# Antibody variants against a bacterial protein

The target is a bacterial protein annotated as "Signal peptide prediction".

Target sequence: MPQFLARTIKLIWASPYTLLGAVVGLLGLATGGGVQRRRGAIEFHGGAVRWLLERVPGIGGAMAMTLGHTILGQTPAALDIAREHEHVHVRQFERWGPLMGPAYVGCSLWLWLCRSGRPYRDNPFEVEAYNHDDCRGPAGHDRA

Starting antibody Fv, numbered sequentially along each chain: VH: QVQLQESGPGLVKPSETLSLTCTVSGFSVSYGSWHWVRQAPGKGLEWLGVIFQDGNTNYNTPFTSRLTISVDTSKNQFSLKLSSVTAADTAVYYCARHGHFAIAHWGQGTLVTVSS VL: EIVLTQSPDFQSVTPKEKVTITCRASQSIGPYLHWYQQKPDQSPKLLIKHTSDLESGIPSRFSGSGSGTDFTLTINSLEAEDAATYYCQQNLDSPPTFGQGTKLEIK

The two are predicted to dock like this:
């Protein structure tokens, strides 16, 4: 498949979440925040974006968050710190598309209802991202 | 396990360029962000700069004109060059990798003395 | 640039006592304050990240608390091996900055 066609399909597939992220990001921009493009994602920081991220429940606030091909961060430094972790989530949105939300919530709800793990930390989508942070592949092996 | 090791000359003459290499093992240098931090003898820690996965760098303000951080993917290394050094640049230099929230992986450090 | 001021600069402490080290930021940094331990002739070691999250492999006698501008590292029952210099660090704003350090010694 031509690389530009594959890219376009991924953008369309994740587009509902990318649109949501862009709306939040534009509210951030309108309230004193900023925007930049890095590694094929649009990154927003500050303003309303920071305000919302500081208030994310269950994890004491979030340094950054991914919605489709947008990444929302508290500050430019926060985006720099979280970028690799959040790009794991970008690839998850490219894979799961509109289903990413239901799949994520379903996994967390299952963990909570069955008391088989922590709803956020043990969620398979988050485990994949944390394995990347720990210099491991999705199955816990080094990526080198 | 990710392991980092600094290497380079321990003595550099004033006005010359300090050059250090950090050899990374157990993980690819092509992924993540790679930092340099220094500590003058008997003093605290001072962040110098970072190189990100996409090749972008961010340098601490006093060093923006003198500091270059680069990556050599073929050798799985990243490096520091600090030009026009003076005695004030005498320090232990650490290479490091950022974890989720904070710098979590540190090299052993290497002392670089700037003296004629 | 965010300045982190630690207190005290130096403390000599009897084993098994509780030790408290404070870090004050010149402006709010939310919970993005981290603690490092550095023993003589060693590299820094991450103890606590995100104010209170204990790094893997760190003894439970270490704890962190605080928010905004005022942060505390606590060692509940000091052991001889805890003699070191302790640094706080913020990375919410660039450049990342460290406190000046607090040296702990055993009486």
């Amino acid at each position: 498949m031509p690389q530009f066609l594959a890219r376009t399909i991924k953008l369309i597939w994740a587009s509902p979440y990318t649109l949501l992220g862009a709306v939040v990001g534009l509210l951030g921009l309108a309230t004193g925040g900023g925007v930049q493009r890095r590694r094929g994602a649009i990154e927003f920081h500050g303003g309303a974006v920071r305000w919302l991220l500081e208030r994310v429940p269950g994890i004491g606030g979030a340094m950054a968050m991914t919605l489709g091909h947008t990444i929302l961060g508290q500050t430019p430094a926060a985006l720099d710190i979280a970028r690799e972790h959040e790009h794991v989530h970008v690839r998850q949105f490219e894979r799961w598309g509109p289903l990413m939300g239901p799949a994520y919530v379903g996994c967390s709800l299952w963990l909570w209802l069955c008391r088989s793990g922590r709803p956020y930390r043990d969620n398979p989508f988050e485990v994949e991202a944390y394995n990347h942070d720990d210099c491991r592949g999705p199955a816990g092996h080094d990526r080198a | 396990q990710v392991q980092l090791q600094e290497s380079g000359p321990g003595l550099v003459k004033p006005s010359e360029t300090l050059s250090l290499t950090c050899t990374v093992s157990g993980f690819s240098v092509s992924y993540g962000s790679w930092h340099w931090v220094r500590q003058a003898p008997g003093k605290g820690l001072e962040w110098l700069g970072v190189i990100f996965q996409d090749g972008n760098t961010n340098y601490n303000t006093p060093f923006t004109s003198r500091l270059t951080i680069s990556v050599d993917t073929s050798k799985n290394q990243f490096s520091l060059k600090l030009s026009s050094v003076t005695a004030a640049d005498t320090a232990v230099y650490y290479c490091a990798r950022h974890g989720h929230f904070a710098i979590a992986h540190w090299g052993q450090g290497t002392l670089v003395t700037v003296s004629s | 640039e965010i300045v982190l001021t630690q207190s005290p600069d130096f403390q000599s402490v009897t084993p098994k006592e509780k030790v408290t080290i404070t870090c004050r930021a010149s402006q709010s940094i939310g919970p993005y304050l981290h603690w490092y331990q550095q023993k003589p002739d060693q590299s820094p070691k991450l103890l606590i990240k995100h104010t209170s999250d204990l790094e893997s492999g760190i003894p439970s006698r270490f704890s962190g608390s605080g928010s905004g501008t005022d942060f505390t590292l606590t060692i509940n029952s000091l052991e001889a091996e805890d003699a070191a210099t302790y640094y706080c660090q913020q990375n919410l704003d660039s450049p990342p900055t460290f406190g000046q350090g607090t040296k702990l010694e055993i009486k």

Every structure and outcome here is computed rather than measured, with each effect reflecting how a prediction model rates the interface.

## The heavy-chain loops and CDR-L3

Design 1 changes heavy Gln53 to Arg in CDR-H2 and light Leu92 to Phe in CDR-L3. It comes out far behind the starting antibody, the initial baseline, in the prediction. Heavy Gln53 originally hydrogen-bonds to target Glu84, and light Leu92 rests against target Thr75. The variant cannot be placed reliably, so there are no new contacts to explain the loss.

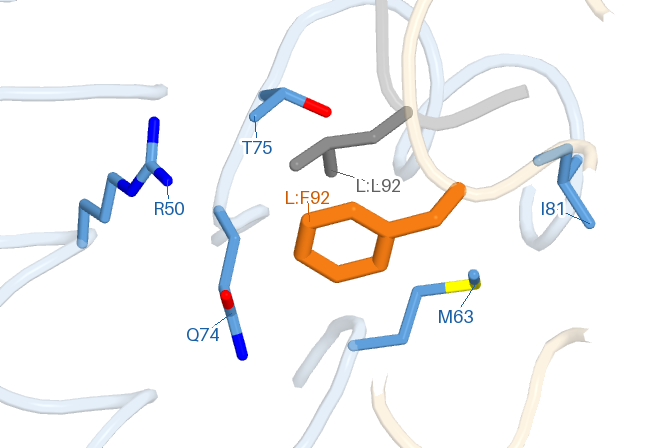
Light Leu92 to Phe near target Gln74 and Thr75, with the old side chain gray, the new one orange and target residues blue. In every panel, a dashed line is a polar contact in that particular model; a bond that most other predictions lack is treated as absent in the text.

Design 2, heavy Asp54 to Tyr with light Asp93 to Asn, also falls far behind. Heavy Asp54 forms a salt bridge with target Arg38, whereas light Asp93 only grazes the target. Neutral tyrosine cannot keep that bridge, a plausible cause, but no dependable complex is available to check it.

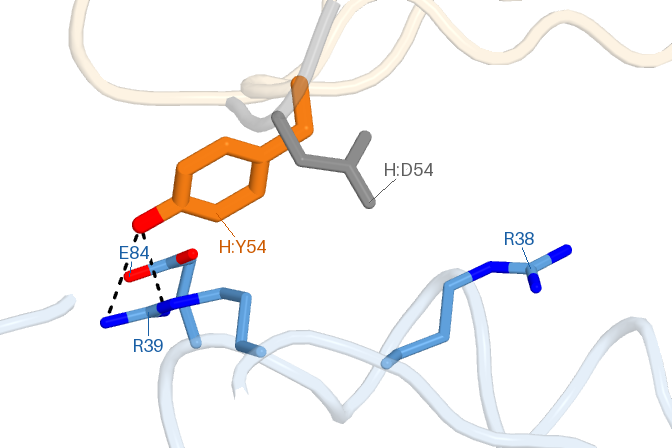
Heavy Asp54 to Tyr, with target Arg38, Arg39 and Glu84.

Design 3 combines heavy Phe27 to Tyr in CDR-H1 with heavy Phe52 to Met in CDR-H2, and the prediction puts it far behind. The original rings lie against target Cys135 and Asp80, respectively. One mutation adds a hydroxyl and the other removes a ring, but the resulting complex is too uncertain to show which matters.

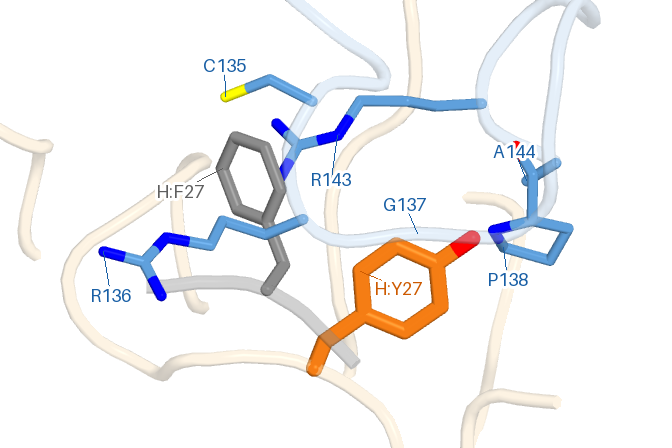
Heavy Phe27 to Tyr, with target Cys135, Arg136, Gly137 and Pro138.

Design 4 changes heavy His105 to Val in CDR-H3 and light Asp93 to Glu, and comes out ahead. Light Asp93 only brushes target Thr75 and Ala77, while glutamate, one methylene longer, reaches a salt bridge with target Arg50. Heavy position 105 makes no consistent contact in either form, so the bridge is the likelier explanation, although it is not tested alone. Both mutations enter the baseline.

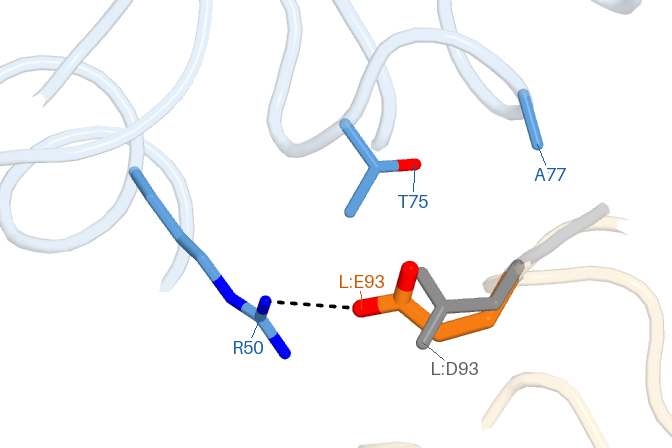
Light Asp93 to Glu, with target Arg50, Thr75 and Ala77.

## The light-chain loops and CDR-H2

Design 5, light Asn91 to Arg, comes out about level and is not kept. Either side chain sits against target Ile81, and the added charge finds no salt-bridge partner. A new contact between heavy Phe101 and target Tyr130 brings no evident advantage.

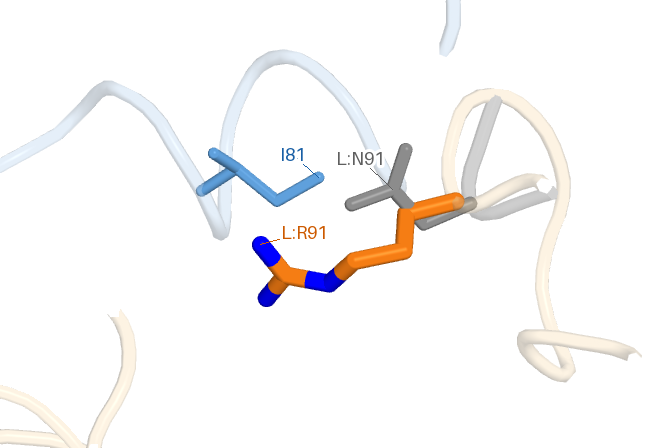
Light Asn91 to Arg beside target Ile81.

Design 6 pairs light Tyr32 to Phe in CDR-L1 with light Leu92 to Phe, and lands behind the baseline. Light Phe32 keeps its packing against target Met63 but loses the hydrogen bonds to that residue's backbone and to target Gln74. Light Phe92 meets target Arg50, the antibody shifts, and the light Glu93 salt bridge disappears. Either mutation could contribute.

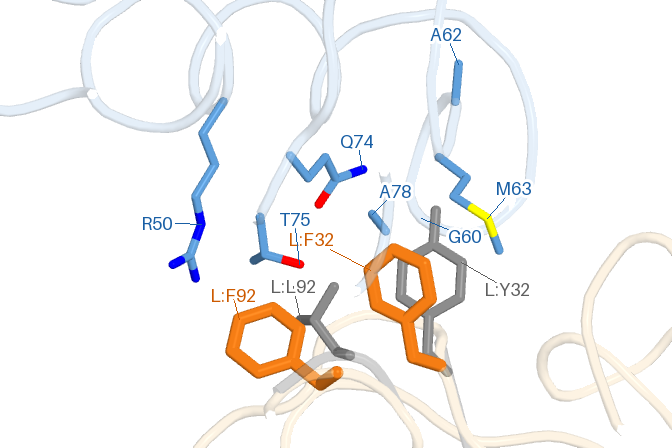
Light Tyr32 to Phe and Leu92 to Phe, with target Arg50, Met63, Gln74 and Thr75.

With light Ser28 to Gln and light Asn91 to Leu, design 7 comes out behind in the prediction. Light position 28 stays at the fringe, and light Leu91 still contacts target Ile81. The cost may lie in an accompanying shift: heavy His100 trades contacts with target His85 and Asp133 for Asp134, and light Leu92 loses its packing against target Thr75.

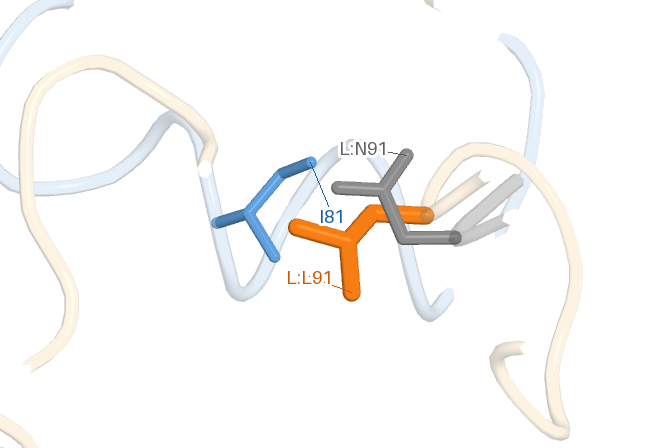
Light Asn91 to Leu beside target Ile81.

Design 8 changes heavy Phe52 to Tyr and light Tyr32 to Phe, and moves ahead. The heavy ring still lies against target Asp80 and the light ring against target Met63. The hydrogen bonds of light Tyr32 therefore appear dispensable here, although the contacts do not explain the gain. Both mutations carry forward.

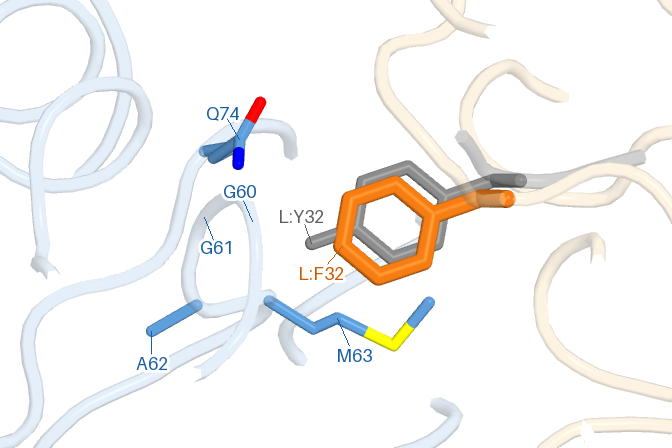
Light Tyr32 to Phe, with target Ala62, Met63 and Gln74.

Design 9, light Ser28 to Gln with light Leu92 to Ser, comes out far behind the new baseline. Light position 28 again only skims target Arg50. Light Ser92 retains the backbone hydrogen bond to target Thr75 but gives up leucine's packing against target Gln74 and Thr75. The antibody moves and the light Glu93 bridge breaks, suggesting that this packing helps position the loop.

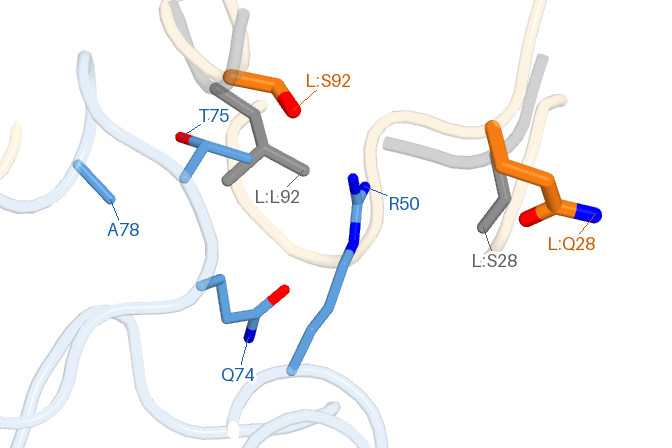
Light Leu92 to Ser and Ser28 to Gln, with target Arg50, Gln74 and Thr75.

Design 10 changes light Leu92 to Phe alone, and the prediction places it far behind. The backbone hydrogen bond survives, but the ring lies against target Arg50 and Thr75 instead of Gln74 and Thr75. As the complex rearranges, light Glu93 loses its bridge and heavy Gln53 its hydrogen bond to target Glu84. Both leucine and phenylalanine are hydrophobic, so size or shape probably makes the difference.

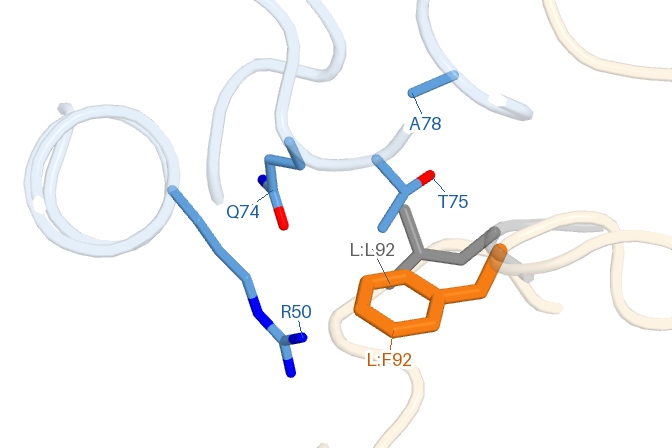
Light Leu92 to Phe, with target Arg50, Gln74, Thr75 and Ala78.

## CDR-H3 and CDR-L3

Design 11, heavy Gly99 to Arg, comes out ahead in the prediction. Glycine makes no lasting contact, whereas arginine's long, positive side chain forms a salt bridge with target Asp134. The antibody also resettles, bringing heavy Phe27 and Ser28 to target Arg136 and heavy Tyr31 to target Gly137. These gains appear to outweigh a lost side-chain hydrogen bond from heavy His100 to target Asp133. The mutation joins the baseline.

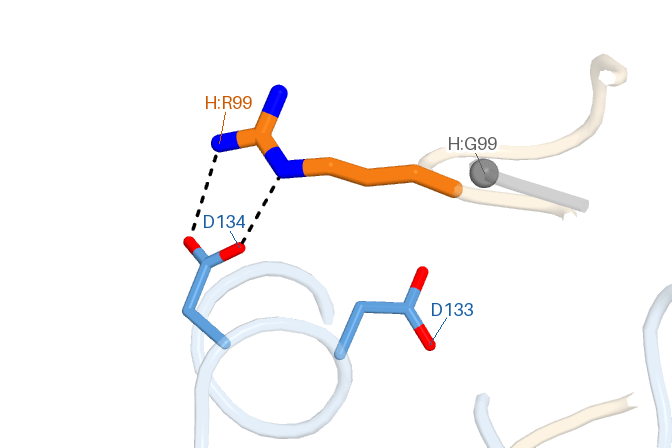
Heavy Gly99 to Arg, with target Asp133 and Asp134.

Design 12 shortens light Leu92 to Val and falls behind. Valine keeps the backbone hydrogen bond but apparently lacks the reach to pack against target Gln74 and Thr75. Across the interface, the backbone hydrogen bond between heavy Ser28 and target Arg136 is also lost.

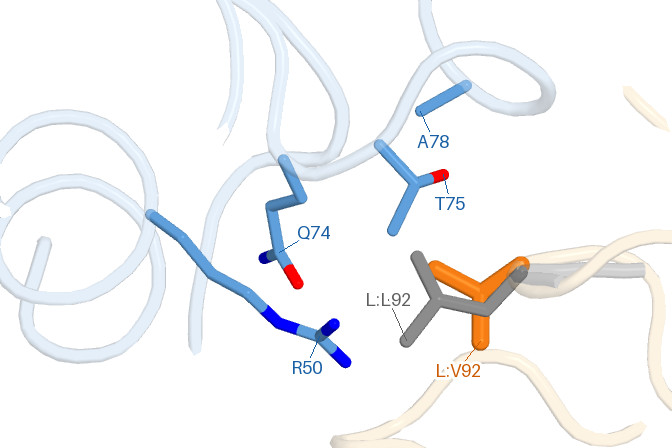
Light Leu92 to Val, with target Gln74, Thr75 and Ala78.

## CDR-H1, CDR-H2 and CDR-L1

Design 13 changes heavy Phe27 to Met and heavy Tyr31 to Trp. It runs roughly even with the baseline, which stays in place. Methionine gives up target Cys135, while the larger tryptophan covers target Cys135 through Pro138. Heavy Asp54 gains a bridge to target Arg83 and heavy Gln53 loses its hydrogen bond, so gains and losses may cancel.

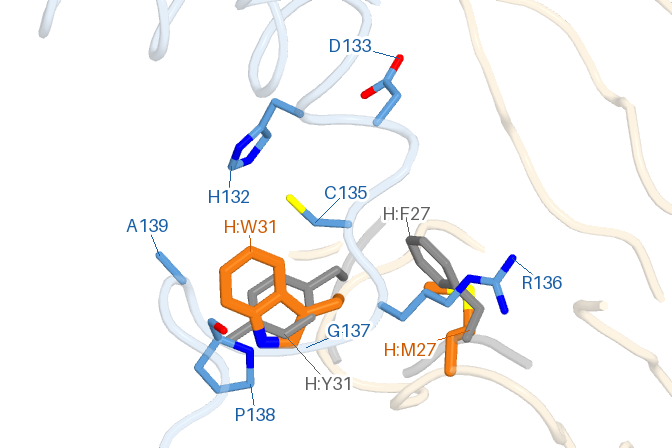
Heavy Tyr31 to Trp and Phe27 to Met, with target Cys135, Arg136, Gly137 and Pro138.

For design 14, heavy Tyr31 to Ser, the prediction is about unchanged, and the baseline stands. Tyrosine lies against target Gly137 and Pro138, while serine scarcely reaches target Cys135. The CDR-H1 contacts with target Arg136 also go. Either this edge contributes little, or a new hydrogen bond from heavy His100 to target Asp134 compensates.

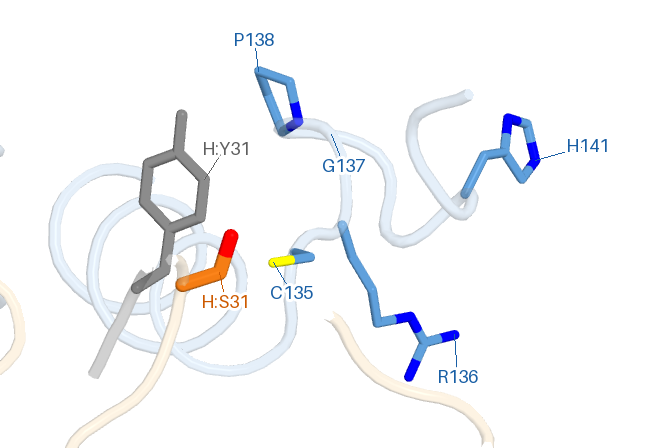
Heavy Tyr31 to Ser, with target Cys135, Gly137 and Pro138.

Design 15 combines heavy Asp54 to Glu with light Phe32 to Tyr and comes out behind. The longer acid keeps the bridge to target Arg38 and adds one to Arg83, but it also approaches the negative charge of target Glu84. Light Tyr32 regains its hydrogen bond to the target Met63 backbone while losing contact with target Ala62. Charge repulsion, the restored hydroxyl or both may be responsible.

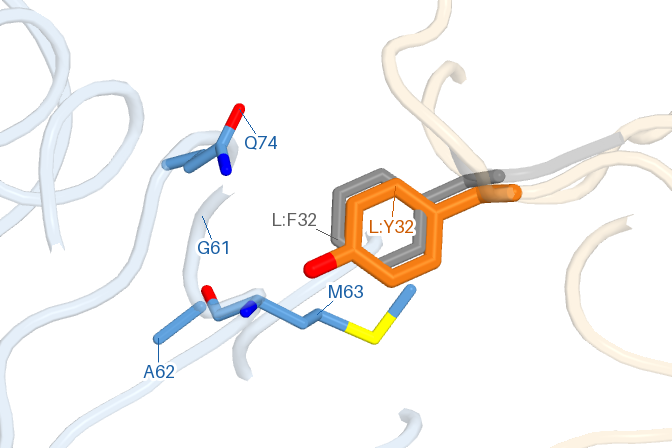
Light Phe32 to Tyr, with target Ala62, Met63 and Gln74.

## The whole interface

Design 11 is the best of the series, far ahead of the start in the prediction. It carries heavy Phe52 to Tyr, Gly99 to Arg and His105 to Val, together with light Tyr32 to Phe and Asp93 to Glu.

Its sequence: VH: QVQLQESGPGLVKPSETLSLTCTVSGFSVSYGSWHWVRQAPGKGLEWLGVIYQDGNTNYNTPFTSRLTISVDTSKNQFSLKLSSVTAADTAVYYCARHRHFAIAVWGQGTLVTVSS VL: EIVLTQSPDFQSVTPKEKVTITCRASQSIGPFLHWYQQKPDQSPKLLIKHTSDLESGIPSRFSGSGSGTDFTLTINSLEAEDAATYYCQQNLESPPTFGQGTKLEIK

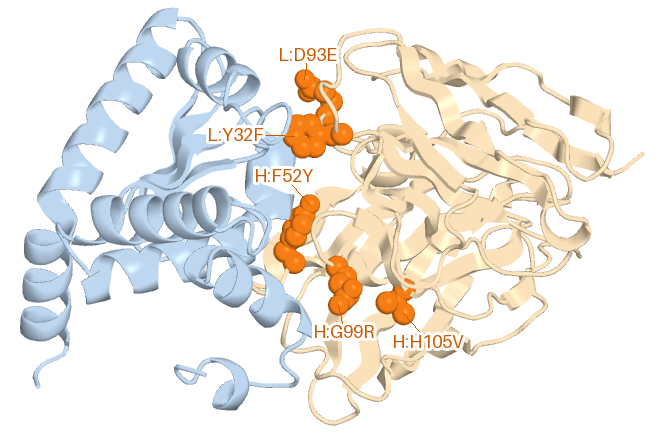
The final complex, with the target pale blue, the antibody pale orange and the side chains that differ from the start as orange spheres.

The predictions favor complementary charges of suitable reach: heavy Arg99 for target Asp134, light Glu93 for target Arg50, and heavy Asp54 for target Arg38. Only the first is supported by a mutation made alone. Alongside these pairs, heavy Gln53 hydrogen-bonds to target Glu84, and the unvaried heavy His98, His100 and Phe101 cover the target helices around Ile81 and Tyr130.

The clearest predicted preference in shape is for leucine at light position 92, against target Gln74 and Thr75. Heavy Tyr52 and light Phe32 are favored as a pair, while heavy position 31 and light position 91 tolerate some change. The predictions argue against smaller or aromatic replacements for light Leu92 and, less certainly, against removing or lengthening the acidic side chain at heavy position 54.